Interviewer: The starting design is a nanobody against a FAS1 domain-containing protein from Glomeromycetes.

Target: MEKDLTTFVDYLRMFGDIIDRLDDKDESLTLFAPINKVFHNATNKPSYVTSSSEDPMEKIRRFVLAHIVPKSSKLHNGEKLDTLLEGTKIEVKLGNDGNFILNEKANTGMTKEAVNGRFYKIDATLI

Binder: QVQLVQSGGGLVQAGGSLRLSCAASVRLSSFSGMGWYRQAPGKQRELVADISLFGYTNYADSGKGRFTISRDNAKNTVYLQMNRLKPEDTAVYYCHAIDVVDPDAEAWGQGTQVTVSS

Predicted structure:
Amino acid sequence: MEKDLTTFVDYLRMFGDIIDRLDDKDESLTLFAPINKVFHNATNKPSYVTSSSEDPMEKIRRFVLAHIVPKSSKLHNGEKLDTLLEGTKIEVKLGNDGNFILNEKANTGMTKEAVNGRFYKIDATLI
Amino acid sequence: QVQLVQSGGGLVQAGGSLRLSCAASVRLSSFSGMGWYRQAPGKQRELVADISLFGYTNYADSGKGRFTISRDNAKNTVYLQMNRLKPEDTAVYYCHAIDVVDPDAEAWGQGTQVTVSS
């Protein structure tokens, strides 16, 4: 397990059905995993003012689903990828340094491939 | 609107102890993490300790071994126990929380002065 991905991995582990799909050898999935820095660093931004009646578990589930693509192929410049979250897409752009930029904000600078699918570390959230 | 209400600061002699409290207006499961930062006059705000949604703790070197972060989910409250206080610990302490999915959605407490006299 990557030590800089523990937050996202713990979110994945909350959902047994998603884990089952990631472990399913008959499925081809690509996972875009935000690194821990994305979740933990204070930014000195204005006070958090959002009040939400939404169940935090459902927020986390939608977040996780938005970071999984139901295909396992190399990324191509100009692609728009469907995610497991219905109606949510990832726009892929090839950066000048050969890395991909997702949704105009998330870089794939640290990329690893898993045996049963593709796996990318990213430095921002996709939603 | 999420609010973090702090209590527990004050003036204490060196070697003494204080416990800071931070009560959230929502369940603590709404946050990927909570913790304390502090800011001394003329210095940048710095992390003191944090605790994740899953209970993992992290401590800055300046307070490691002297400070303990804990939480009470039933009371929506996070605590910082500060022991063997030093004059260098004098600062305004701020409670901090980050949304479970939006890292730009942060909440800050109002600040609590801790003054440690020599």
């Amino acid at each position: 397990m990557e030590k800089d991905l523990t937050t996202f991995v713990d979110y994945l582990r909350m959902f047994g059905d998603i884990i089952d799909r990631l472990d399913d050898k008959d499925e081809s999935l690509t996972l875009f995993a935000p690194i821990n820095k994305v979740f933990h660093n204070a930014t000195n931004k204005p006070s958090y003012v959002t009040s939400s009646s939404e169940d935090p578990m459902e927020k986390i589930r939608r977040f996780v689903l938005a970071h999984i693509v139901p295909k396992s192929s190399k990324l191509h410049n100009g692609e728009k990828l469907d995610t497991l979250l219905e109606g949510t897409k990832i726009e892929v752009k090839l950066g000048n340094d050969g890395n991909f930029i997702l949704n105009e904000k998330a870089n794939t600078g640290m990329t690893k491939e898993a045996v049963n699918g593709r796996f990318y570390k990213i430095d921002a959230t996709l939603i | 609107q999420v609010q973090l209400v702090q209590s527990g600061g004050g003036l204490v002699q060196a070697g003494g102890s204080l416990r800071l409290s931070c009560a959230a207006s929502v369940r603590l499961s709404s946050f990927s993490g909570m913790g304390w930062y502090r800011q001394a006059p003329g210095k940048q705000r710095e992390l003191v300790a944090d605790i994740s949604l899953f209970g993992y703790t992290n401590y800055a070197d300046s307070g490691k071994g002297r400070f303990t972060i804990s939480r009470d989910n039933a009371k929506n409250t996070v605590y910082l126990q500060m022991n063997r206080l030093k004059p260098e610990d004098t600062a305004v302490y701020y409670c901090h929380a980050i949304d479970v999915v939006d890292p730009d959605a942060e909440a800050w407490g109002q600040g609590t002065q801790v003054t440690v006299s020599s």

With residues numbered sequentially along each chain, not by an antibody scheme, how does it sit?

Designer: CDR3 makes most of the contacts, reaching target Y11, the helix bearing K59, I60 and F63, and the stretch from V38 to Y48. CDR1 and CDR2 add a little, and framework Y37 and W108 rest on target A42. Every structure and binding outcome here is a prediction, with no measurement behind it.

Interviewer: The first trial is H96L+V100M. Binder H96 rests on target A42, while V100 touches I60 and hydrogen-bonds through its backbone to Y11. Is the binder predicted to engage more strongly?

Designer: No, less strongly, the prediction says. No reliable pose emerges, so the contacts cannot explain it, and either change could be responsible.

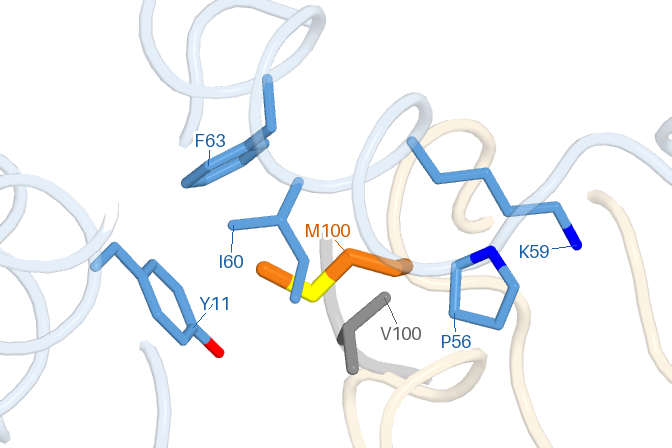
V100M near target Y11, K59, I60 and F63, with the old side chain gray, the new one orange and the target blue. These views use one predicted model apiece and draw its polar contacts as dashes; the text goes by what most predictions agree on, which may be fewer bonds.

Interviewer: V100L+V101S also alters V101, which lies against target K59, I60 and F63. Is this variant expected to bind worse?

Designer: Yes, it is predicted to be worse, and its placement is uncertain. Serine may offer too little to that largely nonpolar patch, though the leucine could also be at fault.

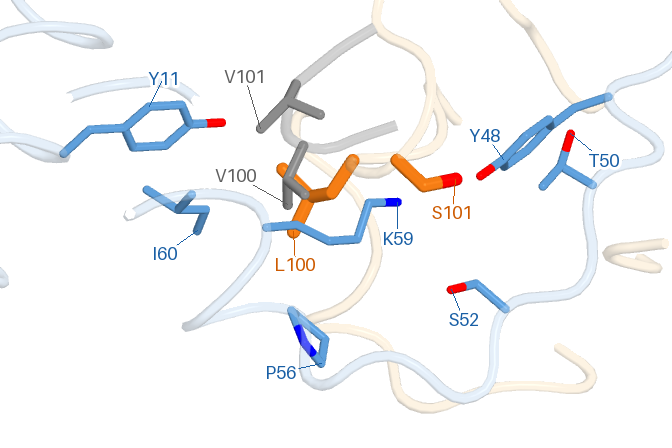
V100L+V101S, overlaid on the earlier pose, near target Y11, K59 and I60.

Interviewer: F54N+V101I changes that valine and the CDR2 ring lying on target D10, Y11 and M14. What is the expected outcome?

Designer: Probably diminished binding in the prediction, with no dependable pose. Asparagine gives up a broad aromatic surface, a plausible cost, but the isoleucine's effect cannot be separated.

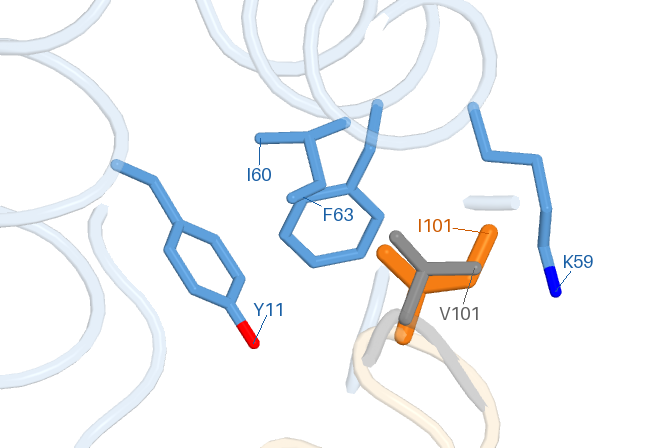
V101I beside target Y11, K59, I60 and F63.

Interviewer: F31L replaces a CDR1 residue with no steady hold on the target. Would it be expected to raise or lower binding?

Designer: It is predicted to lower it. The pose becomes uncertain, and the contacts give no reason. Perhaps the ring supports the loop's shape.

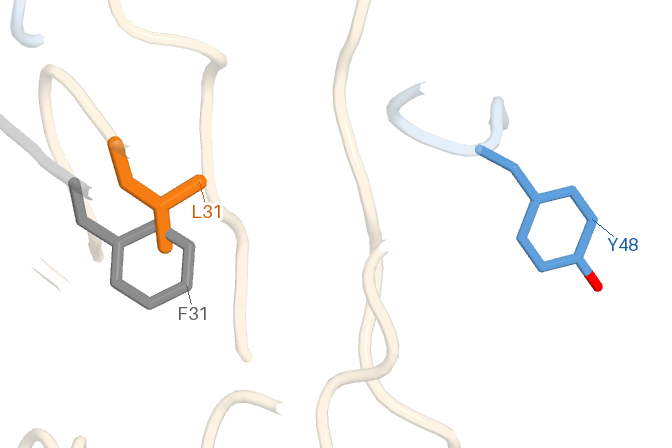
F31L with target Y48.

Interviewer: Binder E106 hydrogen-bonds to target T43 and pairs backbones with Y48. Is E106Q predicted to make the binder stickier?

Designer: Yes, likely stickier, and it becomes the best design so far. Q106 bonds to the backbone of target N41 and T43, and binder R27 gains a salt bridge to target D55. An amide can donate hydrogen bonds to backbone carbonyls, which a carboxylate cannot, and that may be the advantage.

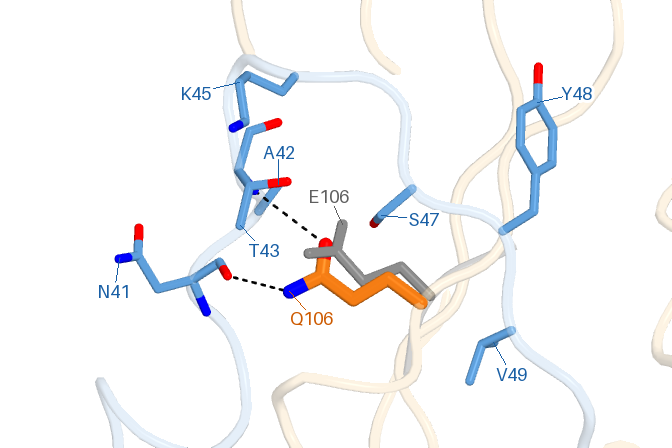
E106Q beside target N41, A42 and T43.

Interviewer: Next comes S32I+S52T. Binder S32 touches target F39 and bonds to its backbone, while binder S52 only grazes H40. Will the predicted engagement be stronger?

Designer: Yes, it is modelled as stronger, and both changes stay. I32 trades the hydrogen bond for packing against target T7, Y11, F39 and H40, while T52 still just grazes H40. Covering that aromatic patch probably helps, although neither change is tested alone.

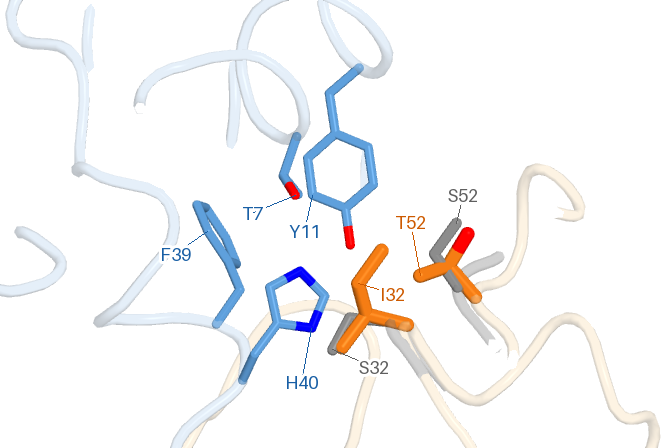
S32I+S52T with target T7, Y11, F39 and H40.

Interviewer: In S30D+G33T+Y56P, binder S30 brushes target P56, G33 has no stable contact, and binder Y56 brushes target D10. Is this predicted to bind worse?

Designer: No, it is expected to bind better, and all three carry forward. D30 forms a salt bridge with target K59, as binder D99 loses its own. T33 bonds to the backbone of F39, and the new proline remains marginal. Binder D50 also gains a bond to target H40, which I32 stops touching. The new polar links may anchor the loops, but the credit is shared.

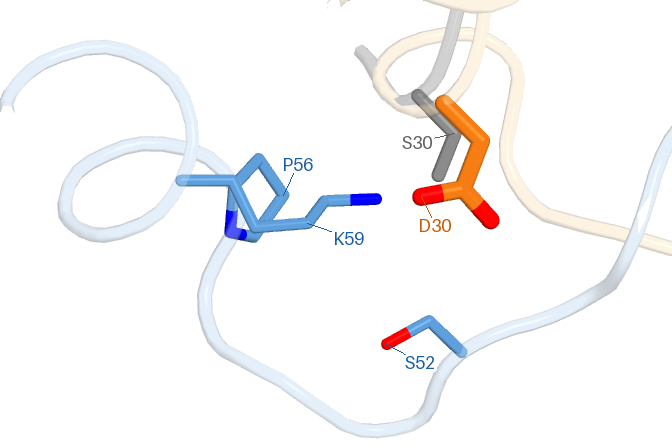
S30D near target S52, P56 and K59.

Interviewer: With L53M+P103V, binder L53 hardly reaches target I60, and P103 sits on V38, F39 and T125. What should we expect?

Designer: Improved binding is predicted, making this the best design so far. M53 now packs against I60, and V103 keeps the proline's partners. Methionine's longer reach is a plausible reason, though valine may contribute too.

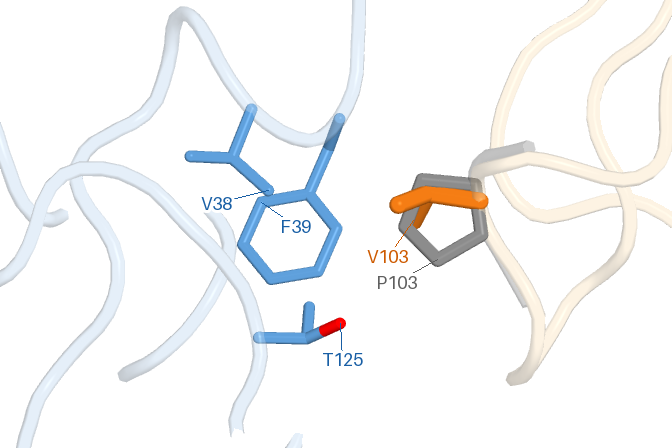
P103V against target V38, F39 and T125.

Interviewer: T33F replaces the threonine bonded to the backbone of target F39. Relative to the best design so far, is binding expected to rise or fall?

Designer: It most likely falls, and sharply. The ring lies on F39 and H40, but the hydrogen bond is gone, as are binder I32's contact with F39 and D30's salt bridge. The bulk seems to displace neighbouring contacts.

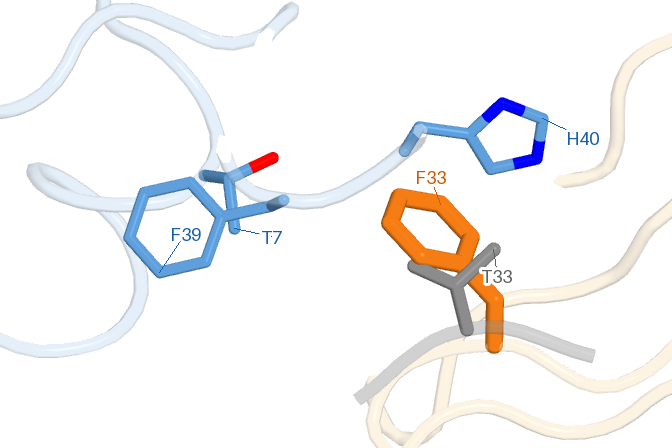
T33F near target T7, F39 and H40.

Interviewer: In R27L+V101Y, binder R27 bonds to the backbone of target E54 and rests on target P56, while V101 meets K59, I60 and F63. Is the variant predicted to be stickier?

Designer: No, likely far less sticky, with no trustworthy pose. Leucine cannot make arginine's side-chain hydrogen bonds, and tyrosine may crowd the helix, but both explanations are guesses.

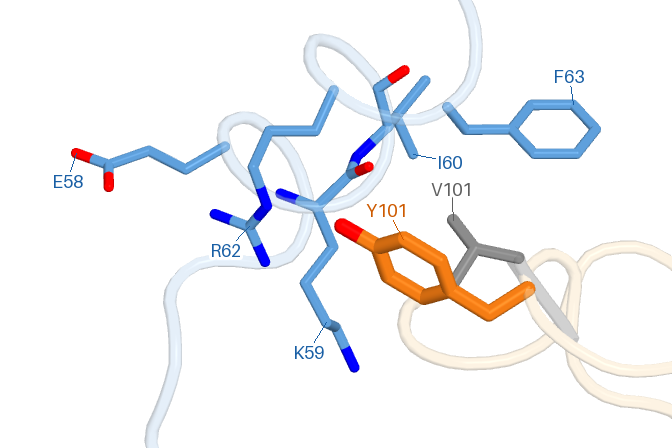
V101Y, overlaid on the earlier pose, near target K59, I60 and F63.

Interviewer: I32T+P56L changes binder I32, on target T7, Y11 and F39, and binder P56, at the edge of D10. Is it expected to engage more strongly?

Designer: No, much less strongly by prediction, and no pose is convincing. A smaller, polar threonine may cover the aromatic patch poorly, or losing proline may loosen CDR2.

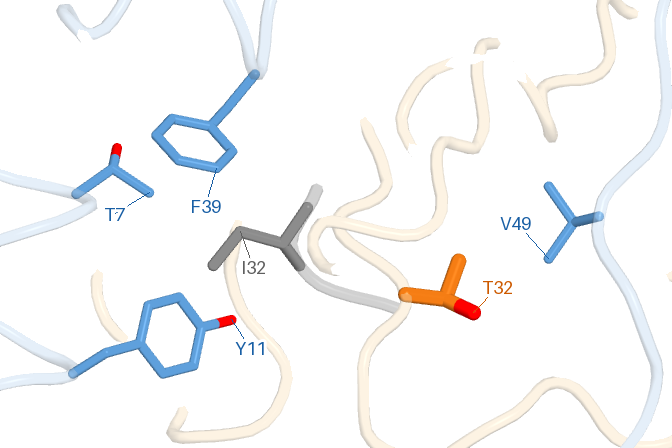
I32T with target T7, Y11, F39 and V49.

Interviewer: R27K+F54M revisits the arginine at target E54 and P56, and the ring on D10, Y11 and M14. Is it expected to bind worse?

Designer: Yes, worse is the prediction. K27 finds no lasting contact, and M54 keeps D10 and M14 but loses Y11. Binder M53 shifts from target I60 to Y11, and D30's salt bridge goes. Keeping charge and hydrophobicity is apparently not enough, so shape may matter at one or both positions.

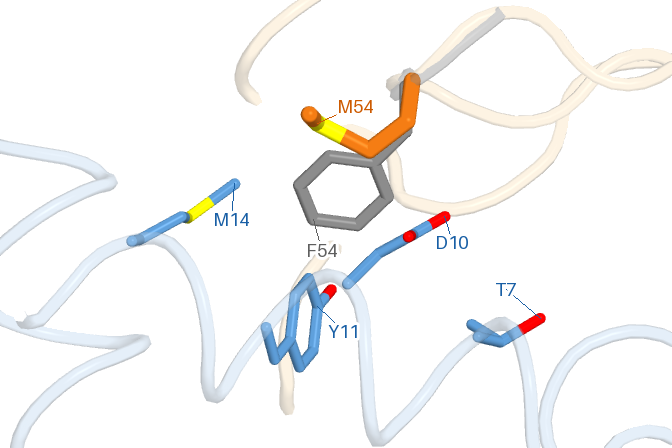
F54M beside target T7, D10, Y11 and M14.

Interviewer: I32S+Q106E restores two starting residues. Binder I32 covers target T7, Y11 and F39, and Q106 bonds to N41, T43 and S47. What is expected?

Designer: The prediction is greatly diminished binding. S32 only skims Y11 and F39, E106 shifts to target K45, S47 and V49, and D30's salt bridge is lost. That fits the earlier gains at these positions, without showing which reversal costs more.

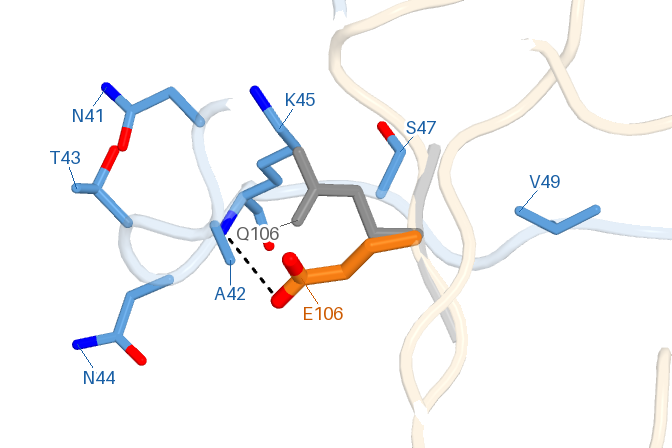
Q106E near target N41, T43, K45, S47 and V49.

Interviewer: For S29I+M53W+V103S, binder S29 grazes target P56, M53 touches I60, and V103 covers V38, F39 and T125. Would predicted binding go up or down?

Designer: Most likely far down. I29 now packs on target P56 and W53 reaches M14 as well as I60, but S103 keeps only V38, and D30 loses K59. The added bulk may shift the binder, or may simply fail to repay the lost packing.

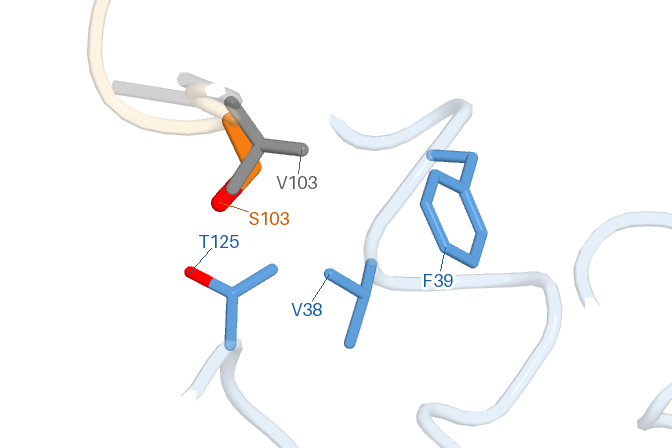
V103S with target V38, F39 and T125.

Interviewer: F54L+Q106G alters the ring on target D10, Y11 and M14, and the glutamine at N41, T43 and S47. Is that expected to be stickier?

Designer: No, likely much less sticky, and the pose is unresolved. Leucine has no flat face and glycine no amide side chain, so both ends of the interface could suffer.

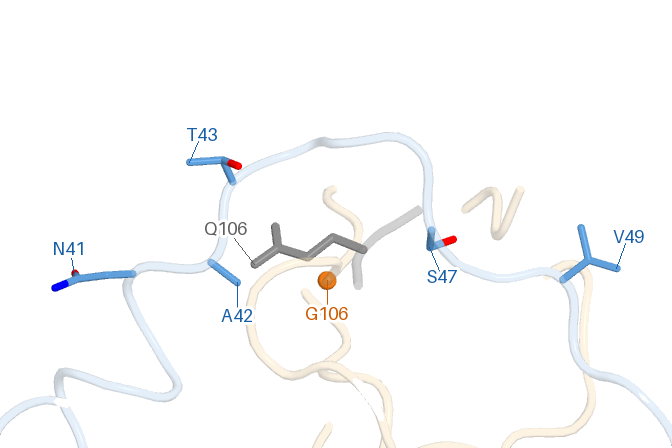
Q106G near target N41, T43 and S47.

Interviewer: N58K+Q106Y changes that same glutamine and binder N58, which scarcely meets target H40. Will the modelled engagement be stronger?

Designer: No, it is computed to be far weaker. K58 stays peripheral. Y106 bonds to target T43, K45 and S47 but not N41, and D30's salt bridge disappears. Tyrosine may fit this loop less well than glutamine, though the lysine's charge could also matter.

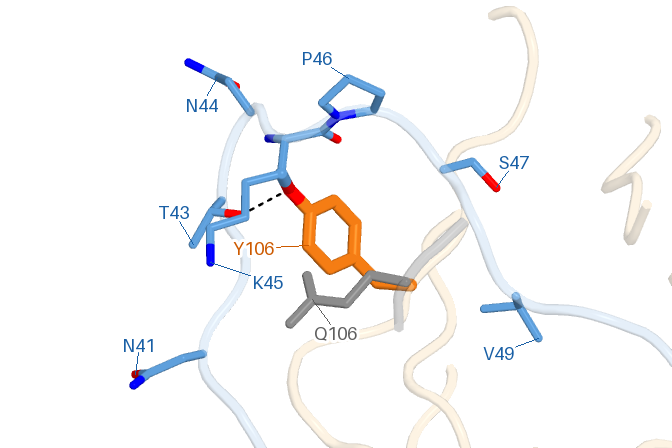
Q106Y beside target N41, T43, K45 and S47.

Interviewer: I32Y+V100P+Q106G changes binder I32 on target T7, Y11 and F39, V100 on Y11 and I60, and Q106 at N41, T43 and S47. Is it predicted to bind worse?

Designer: Yes, much worse in the prediction, with no credible pose. Tyrosine adds bulk, proline constrains the backbone and lacks its NH, and glycine removes the amide. Any of these could be responsible.

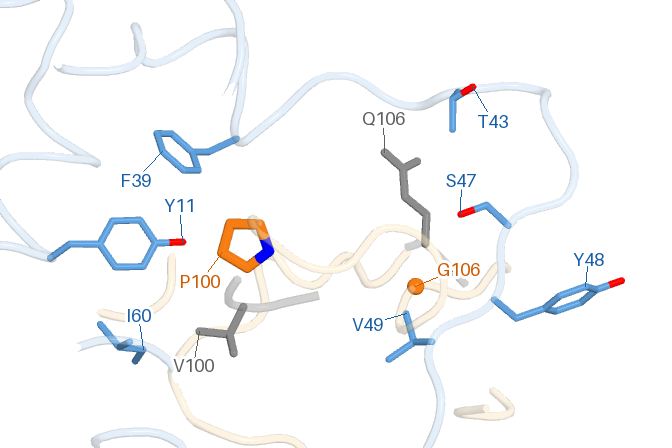
Q106G+V100P, overlaid on the earlier pose, near target Y11, T43, S47 and I60.

Interviewer: Which design is best overall?

Designer: The one from the eighth trial, carrying S30D+S32I+G33T+S52T+L53M+Y56P+P103V+E106Q. It is predicted to bind far better than the start, and its modelled interface is confident.

Final binder: QVQLVQSGGGLVQAGGSLRLSCAASVRLSDFITMGWYRQAPGKQRELVADITMFGPTNYADSGKGRFTISRDNAKNTVYLQMNRLKPEDTAVYYCHAIDVVDVDAQAWGQGTQVTVSS

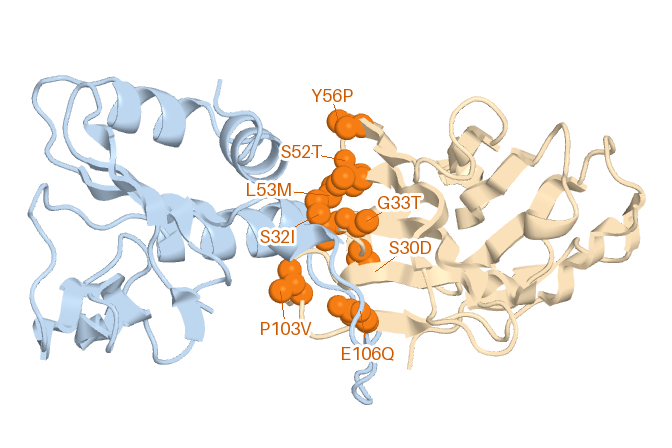
The final complex, with the target pale blue, the binder pale orange and side chains that differ from the start as orange spheres.

Interviewer: What does this target want from a binder?

Designer: The predictions favor well-fitted nonpolar side chains: binder I32 on target Y11 and F39, F54 on Y11 and M14, M53 and V100 on I60, V101 on I60 and F63, and V103 on V38 and F39. Around them, they favor specific polar partners: an amide at binder 106 for the backbone of target N41 and T43, a small hydroxyl-bearing residue at 33 for the backbone of F39, an acid at 30 for K59, and arginine at 27 near E54.

They argue against a bulky ring at binder 33 and against swapping F31 for leucine. Less certainly, since those changes come in combinations, they disfavor small polar residues at the nonpolar positions and replacements for F54, V100, V101 or Q106. Extra local packing is no guarantee: several variants with weaker predicted binding gain contacts while losing the salt bridge between binder D30 and target K59.